Designing a minibinder against a bacterial DUF4265 domain-containing protein

An arginine on a loop near the N-terminus, set between a glutamine and a proline, is the most distinctive residue of this site, which also includes aromatic side chains on strands and aspartates on a helix. The target is a bacterial DUF4265 domain-containing protein, possibly a single domain of it, and the binder is an 88-residue minibinder.

Target sequence: MKKSVEVKLPVRIGPGQRPLTEILTADELEDNHYRLVFSPGLVESLAAGDEFAINAAEPSGFKVTRRGGNFCIWFFFPKQGMNYSAEAQRLVHEVASIGGRMDGGGETTLVFTVPAASGFDRIADFFDDAVLRIADSAWSFSNAYEPTSGAPLDWWQTWAT

Starting binder sequence: EESAEEELLEEVEEVVEELESSSSSSEDEVEALVVVVEDDDGGVLPAIVLKNVNGEVEAAGFKIEAESVSSSSSGSDIAVIYLPVRSR

Co-folded model of the target and the binder:
Amino acid sequence: MKKSVEVKLPVRIGPGQRPLTEILTADELEDNHYRLVFSPGLVESLAAGDEFAINAAEPSGFKVTRRGGNFCIWFFFPKQGMNYSAEAQRLVHEVASIGGRMDGGGETTLVFTVPAASGFDRIADFFDDAVLRIADSAWSFSNAYEPTSGAPLDWWQTWAT
Amino acid sequence: EESAEEELLEEVEEVVEELESSSSSSEDEVEALVVVVEDDDGGVLPAIVLKNVNGEVEAAGFKIEAESVSSSSSGSDIAVIYLPVRSR
Repeated sequence: MKKSVEVKLPVRIGPGQRPLTEILTADELEDNHYRLVFSPGLVESLAAGDEFAINAAEPSGFKVTRRGGNFCIWFFFPKQGMNYSAEAQRLVHEVASIGGRMDGGGETTLVFTVPAASGFDRIADFFDDAVLRIADSAWSFSNAYEPTSGAPLDWWQTWAT
Repeated sequence: EESAEEELLEEVEEVVEELESSSSSSEDEVEALVVVVEDDDGGVLPAIVLKNVNGEVEAAGFKIEAESVSSSSSGSDIAVIYLPVRSR
């Protein structure tokens, strides 16, 4: 029943620009019902463990049907190749202390999946501390705020433990 | 205080300018993706620069697909994504 598939979801870009998609790994649970395996590096509002349906009528190309309880974190380094650096390796190692893991990375980017049950403020404090140690870095919740308005999505409040 | 290495901002500006001004190279349909992160103080970080991304490619650790376009009227196409930092 469950099978691993690749799904293609649109990347949010400006009007008049050519379409871009990110290719993601998901478990197909039933027709047009997926669970994301790894958090995305470009697609917003979705994290590993989320269940969703592909829906071309949505601006995002999908509709979340059930949250999986993880935040997706994008961490940005100031230089290419830093995903192989000692700083990146240490950060990947330390993220386990808040229950997180690394799901992906680019040359200047790491993608983390962190259980919301670890605590919104605790997670933010962890990455705030990391950017204090790594000059000119930045981090973001990619699935905590509506991409256009910045309004909190607030789904994580039900994961309080 | 550590010395500021602000050459990254110049590198992003140079890459975007080079992609737009590379018309002298006779490549008119260059597709590029530039992801620029904007922090709360208005600073910017270069993130991802992809060139010639027609079709399915694995670049910068992400697997992406761009639709190819067969248009002789378009110059180079550059997608620029500004991602506001949204921590807390």

All structures and outcomes here are predictions from a model, and none has been checked by experiment. Each step mutates the baseline, meaning the best binder design so far, and is compared with it.

Step 1. K63E/I78L is predicted to diminish binding. The mutations reverse a charge on binder strand 4 and reshape a hydrophobic side chain on strand 5. Neither this variant nor the starting design can be placed reliably on the target, so contacts cannot explain the result. The starting design remains the baseline.

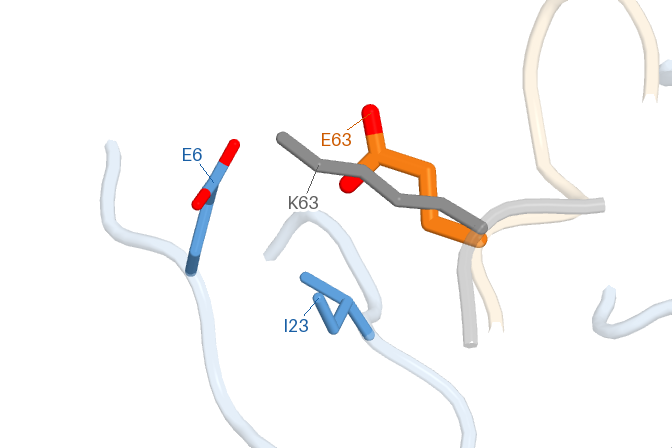
K63E near target Glu6 and Ile23, with the old side chain in gray, the new one in orange and target residues in blue. Here and below, any dashes link polar atoms that lie close in one sampled model; the description keeps to bonds found in a majority of the models.

Step 2. A60G/A79I is expected to be a stronger binder and becomes the baseline. The binder now adopts a defined position on the target. Its loop residue Gly60 grazes target Gly105, Gly106 and Glu107, while Ile79 on its strand 5 rests against target Arg18. Glycine may let the loops approach closely, and isoleucine offers more surface to the arginine's aliphatic stem, but their contributions cannot be separated.

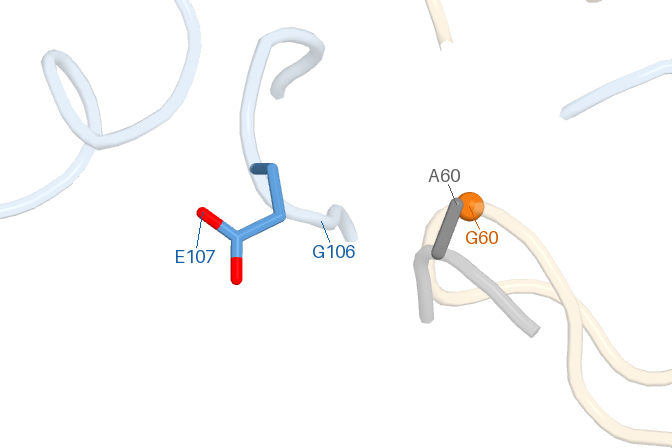
A60G beside target Gly106 and Glu107.

Step 3. F62T/I81M is a far poorer predicted binder and is discarded. In the baseline, Phe62 on binder strand 4 lies against target Gly41, Leu42, Gly105, Thr109 and Val111, and Ile81 on strand 5 meets target Val11, Ile13, Leu20 and Leu42. The variant has no dependable binding position. A small polar threonine and a flexible methionine probably fill this largely nonpolar surface less well.

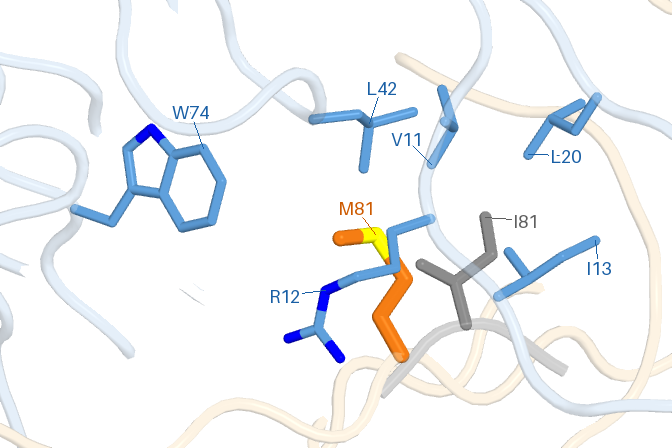
I81M among target Val11, Arg12, Ile13, Leu20, Leu42 and Trp74.

Step 4. V44R/V69D/S87M leaves predicted binding about the same and is not kept. On binder strand 2, Arg44 retains the valine's contact with target Ala138 and adds a hydrogen bond to the backbone of target Ser137. In the binder's loops, Asp69 still touches target Arg18, and Met87 keeps the serine's packing with target Trp139 and backbone hydrogen bond to target Tyr145. Binder Pro84 and Val85 lose contact with target Glu44 and Ala138, respectively, perhaps offsetting the new bond.

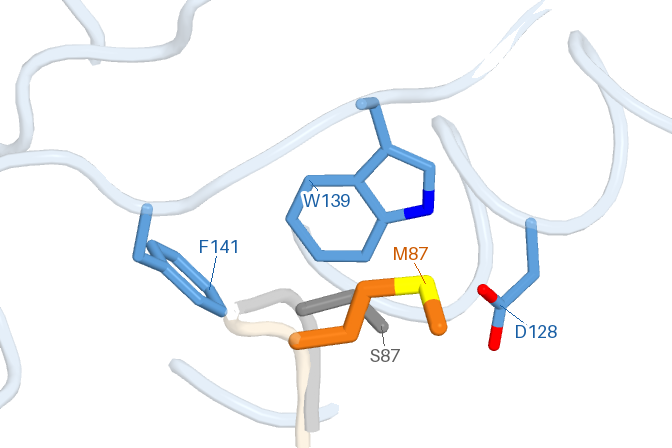
S87M with target Asp128, Trp139 and Phe141.

Step 5. V53W/E65N is predicted to diminish binding greatly, so the baseline stands. Glu65 on binder strand 4 forms a salt bridge with target Lys8 and pairs its backbone with target Thr21, while the backbone of binder loop residue Val53 hydrogen-bonds to target Arg18. With the mutations, no reliable complex emerges. Asparagine lacks the charge for the bridge and tryptophan may crowd the loop, so either could be responsible.

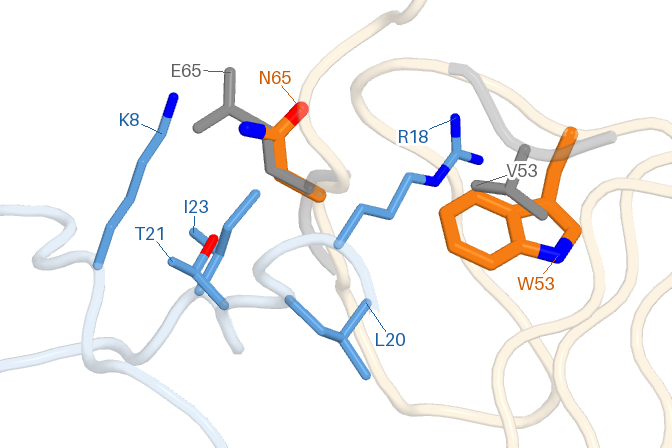
E65N and V53W with target Lys8, Arg18, Leu20, Thr21 and Ile23.

Step 6. I48A/A66Y is expected to be a much weaker binder and is dropped. Ile48 on binder strand 2 only brushes target Leu42, and binder loop residue Ala66 is similarly marginal against target Arg18, Pro19 and Leu20. Such light contacts do little to explain why the variant's placement becomes uncertain. Alanine may leave a cavity in the binder's fold, or tyrosine may lack room.

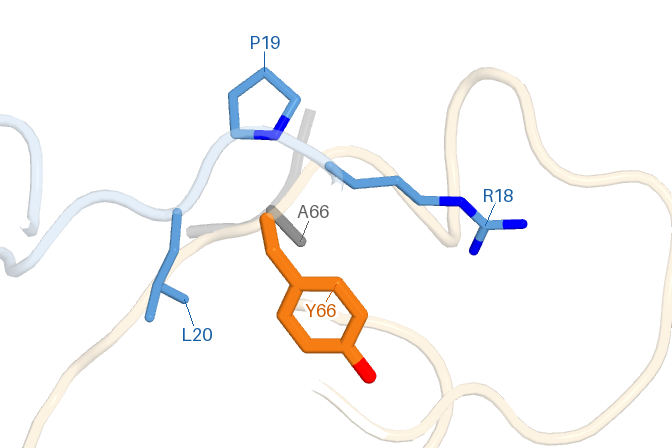
A66Y next to target Arg18, Pro19 and Leu20.

Step 7. I64Y/D77Y gives a poorer predicted binder and is set aside. On binder strand 4, Ile64 contacts target Leu20, whereas Tyr64 reaches target Glu22 and Leu42. Binder loop residue Asp77 trades its salt bridge with target Arg18 for a faint tyrosine contact, and binder Asn54 loses its hydrogen bond to that arginine. Binder Phe62 shifts from target Leu42 and Thr109 toward Gly104. A new backbone bond between binder Gly60 and target Gly105 apparently does not make up for these disturbances.

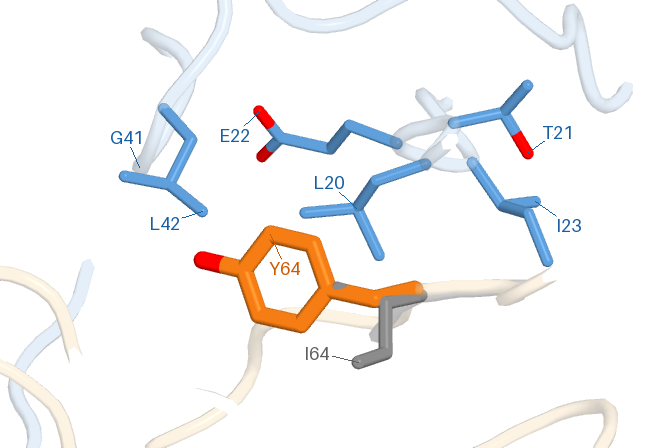
I64Y with target Leu20, Thr21, Glu22, Ile23, Gly41 and Leu42.

Step 8. V36I/S87R is predicted to boost binding, and both mutations are carried forward. On binder strand 1, Val36 only skims target Phe77, Pro78 and Asp136, but the longer Ile36 settles against target Phe76 and Ser137. Binder Arg87 keeps the serine's contacts with target Trp139 and Tyr145. Binder Pro84 loses its contacts with target Glu44 and Ser140, and binder Val85 leaves target Ala138. The isoleucine's packing is a plausible source of the gain, although the pair does not isolate it.

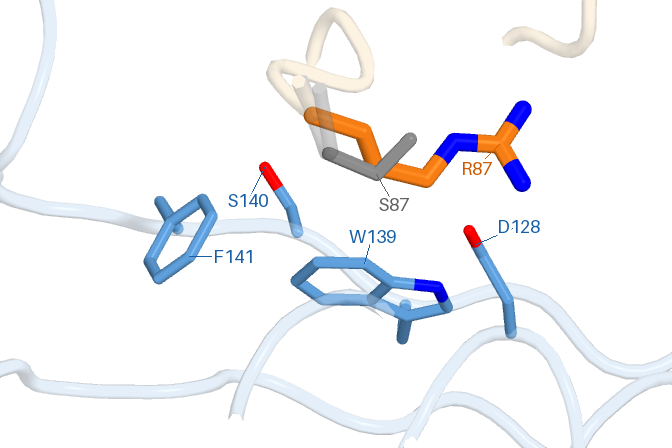
S87R near target Asp128, Trp139, Ser140 and Phe141.

Step 9. I64Y/R88L makes a far poorer predicted binder and is rejected. The binder's terminal Arg88 lies on helical target residues Phe120 and Ala124, hydrogen-bonds to the backbone of target Asp121, and forms salt bridges with target Asp121, Asp125 and Asp128. Leucine cannot supply these polar interactions, and the variant has no trustworthy placement. The milder loss with I64Y in step 7 casts suspicion on R88L, though the baseline and accompanying mutation differ.

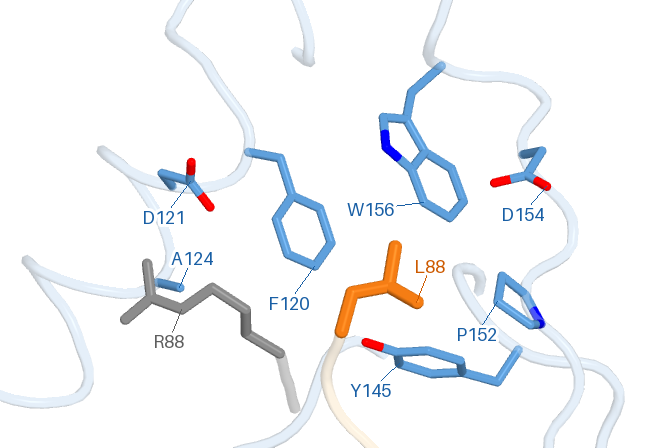
R88L with target Phe120, Asp121, Ala124, Tyr145, Pro152, Asp154 and Trp156.

Step 10. With G60Q/E67W, the design is expected to be a much weaker binder, and the baseline holds. Binder Gly60 sits lightly against target Gly105 and Gly106. Binder loop residue Glu67 leans on target Pro19 and hydrogen-bonds through its backbone to target Arg18 and Pro19. The variant cannot be positioned with confidence, possibly because larger side chains obstruct one or both of these close backbone approaches.

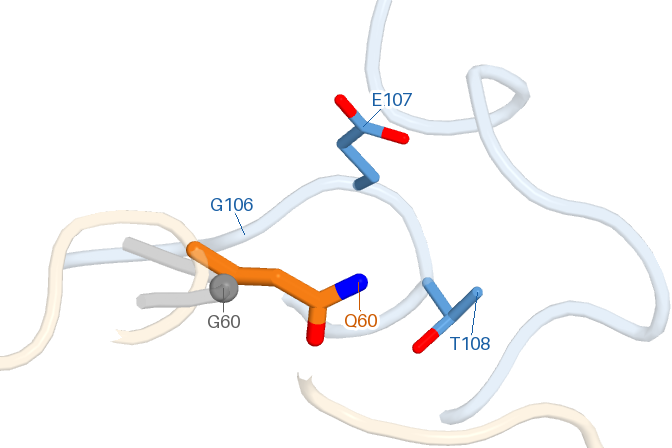
G60Q beside target Gly106, Glu107 and Thr108.

Step 11. P46V alone yields a better predicted binder, which becomes the baseline. Both proline and valine at this position on binder strand 2 contact target Phe76. Elsewhere, binder Leu50 leaves target Leu20, binder Phe62 leaves target Val111, and binder Asp77 loses its salt bridge with target Arg18, so the contacts do not explain the gain. Valine favors strands and restores the backbone NH that proline lacks, which may steady the binder's sheet.

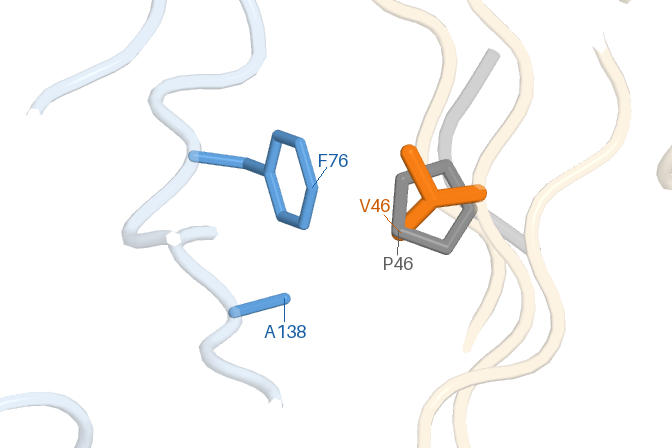
P46V with target Phe76 and Ala138.

Step 12. I48V/E65W/I81L is predicted to diminish binding and is not adopted. Binder Trp65 retains the backbone pairing with target Thr21 but loses the salt bridge to target Lys8, and binder Glu56 loses its own bridge to that lysine. Binder Leu81 keeps target Val11, Leu20 and Leu42 but misses Ile13. The faint contact of binder residue 48 moves from target Leu42 to Phe76. Lost charge pairing may contribute, even as binder Phe62 regains target Gly105 and Val111.

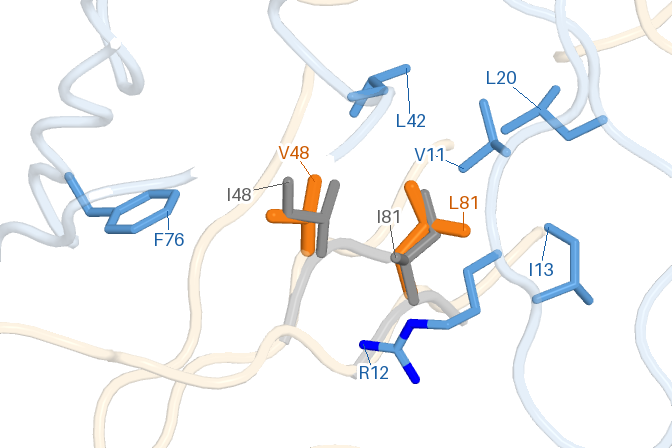
I81L and I48V with target Val11, Arg12, Ile13, Leu20, Leu42 and Phe76.

Step 13. F62N/R88H is expected to be a far weaker binder and is discarded. Binder Asn62 hydrogen-bonds to target Glu22 in place of the phenylalanine's packing against target Gly41, Leu42 and Thr109. Binder His88 abandons the acidic helix for target Tyr145. Binder Arg86 also loses hydrogen bonds to target Phe141 and Pro147, and binder Glu56 its bridge to target Lys8. New contacts from binder Ile64 and Glu67 seem a poor exchange for losing both hydrophobic and charged anchors.

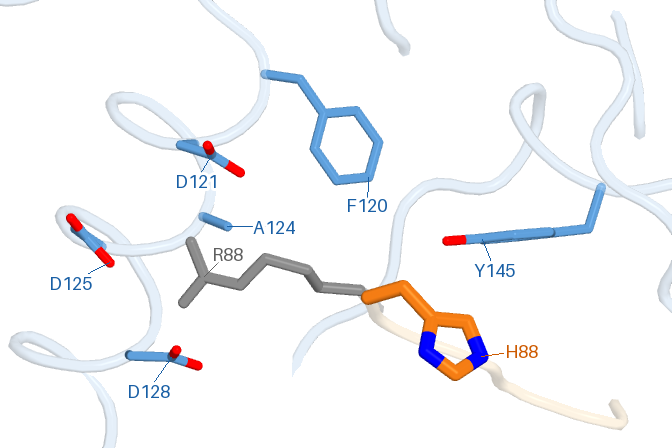
R88H with target Phe120, Asp121, Ala124, Asp125, Asp128 and Tyr145.

Step 14. E56D/D77N has little effect on predicted binding, and the baseline is unchanged. Asp56 on binder strand 3 preserves the glutamate's salt bridge with target Lys8 and contact with target Ile23, suggesting that either acid serves. Binder Asn77 hydrogen-bonds to target Arg18, which the aspartate only grazes. Binder Gly60 gains a backbone bond to target Gly106 and binder Phe62 touches target Val111, without evident benefit.

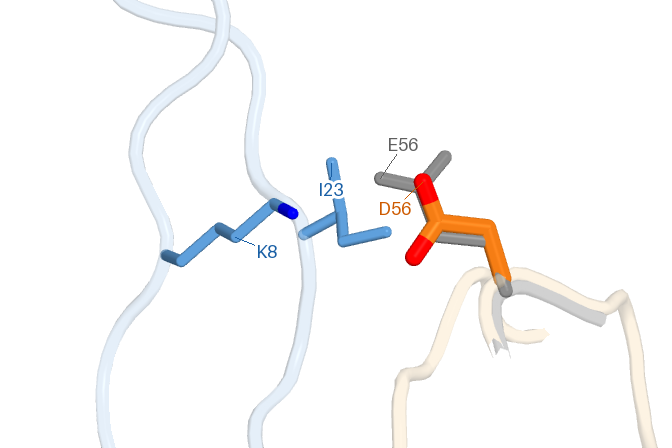
E56D near target Lys8 and Ile23.

Step 15. V34L is a comparable predicted binder and is not retained. Either side chain on binder strand 1 rests against target Phe76 and Thr108, so the position appears to tolerate a slightly larger aliphatic group. Binder Phe62 also picks up target Gly105 and Val111, to no clear advantage.

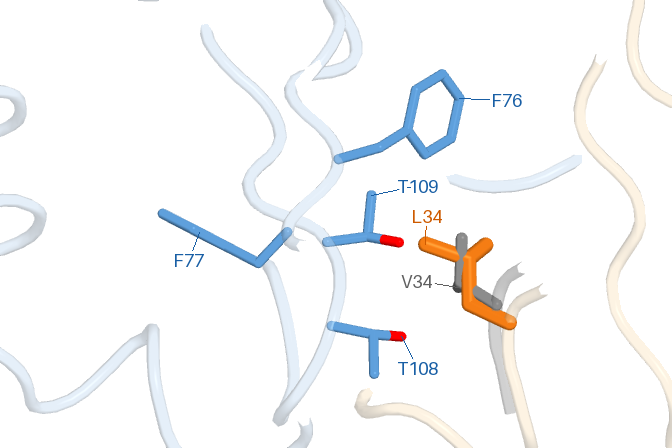
V34L with target Phe76, Phe77, Thr108 and Thr109.

Step 16. I36A is predicted to bind about as well as the baseline, which keeps its isoleucine. Binder Ala36 contacts target Pro78 instead of Phe76. That trimming the side chain costs so little weakens the idea that isoleucine packing explains step 8.

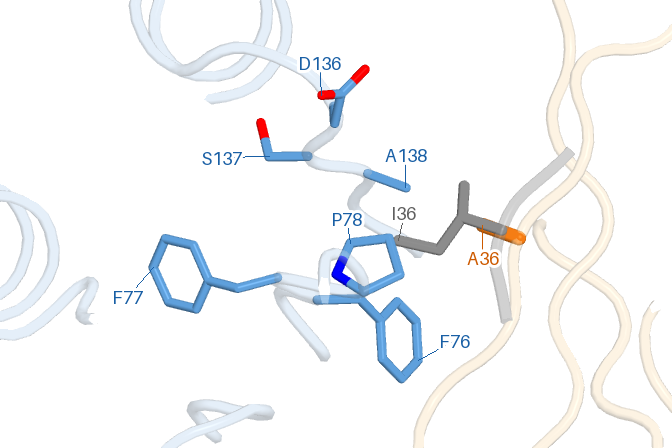
I36A among target Phe76, Phe77, Pro78, Asp136, Ser137 and Ala138.

Step 17. S76A/P84Q/R87S is predicted to boost binding and is carried forward. Binder loop residue Ala76 loses the serine's backbone hydrogen bond to target Arg18, and Gln84 on binder strand 5 merely brushes target Ser140, much as the proline does. Binder Ser87 keeps target Trp139 but loses the bond to target Tyr145. The gains lie elsewhere: binder Gly60 pairs with the backbone of target Gly106, and binder Phe62 adds target Gly105 and Val111. Removing another strand proline may help the sheet settle, but no single mutation can be credited.

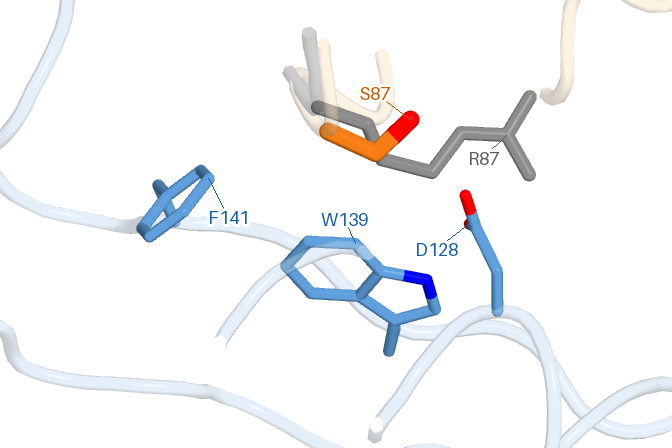
R87S with target Asp128, Trp139 and Phe141.

The design from step 17 is the best overall, a far better predicted binder than the start, with a confidently modelled interface. It carries V36I/P46V/A60G/S76A/A79I/P84Q, position 87 having returned to serine.

Final binder sequence: EESAEEELLEEVEEVVEELESSSSSSEDEVEALVVIVEDDDGGVLVAIVLKNVNGEVEAGGFKIEAESVSSSSSGADIIVIYLQVRSR

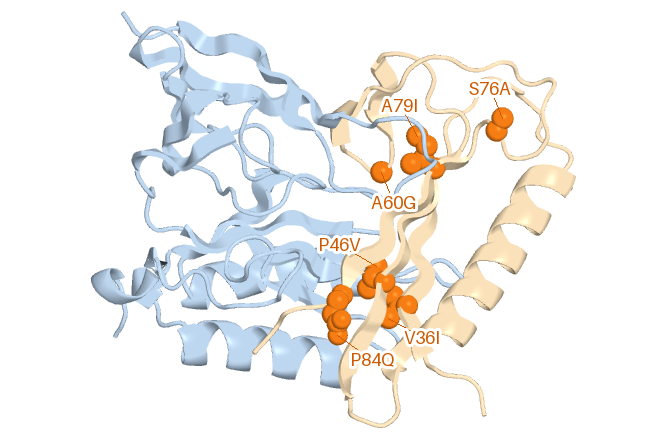
The final complex, with the target in pale blue, the binder in pale orange and side chains that differ from the start as orange spheres.

The predictions favor a binder that presents hydrophobic side chains from its strands. An aromatic Phe62 covers the target surface around Leu42, Thr109 and Val111, and a branched Ile81 meets target Val11, Ile13, Leu20 and Leu42. Binder Ile64 and Ile79 also contact target Leu20, while binder Val34, Ile36, Val46 and Leu83 gather around target Phe76, with some latitude in size at binder positions 34 and 36.

Around this core, they favor complementary charges and close backbone contact: binder Arg88 against the target's acidic helix, acids at binder positions 56 and 65 facing target Lys8, and binder Lys63 facing target Glu6. Binder strand 4 pairs with target Thr21 and Ile23, and binder Gly60 with target Gly106. Binder position 87 accepts varied side chains.

The changes to avoid are inferred from combined mutations, so each is less certain alone. The predictions disfavor small polar residues at binder position 62, loss of binder Arg88 or Glu65, replacement of binder Ile48 or Ile81, and extra bulk at binder positions 53, 60, 64, 66 and 67. They also favor keeping proline out of the binder's interface strands, most clearly at position 46.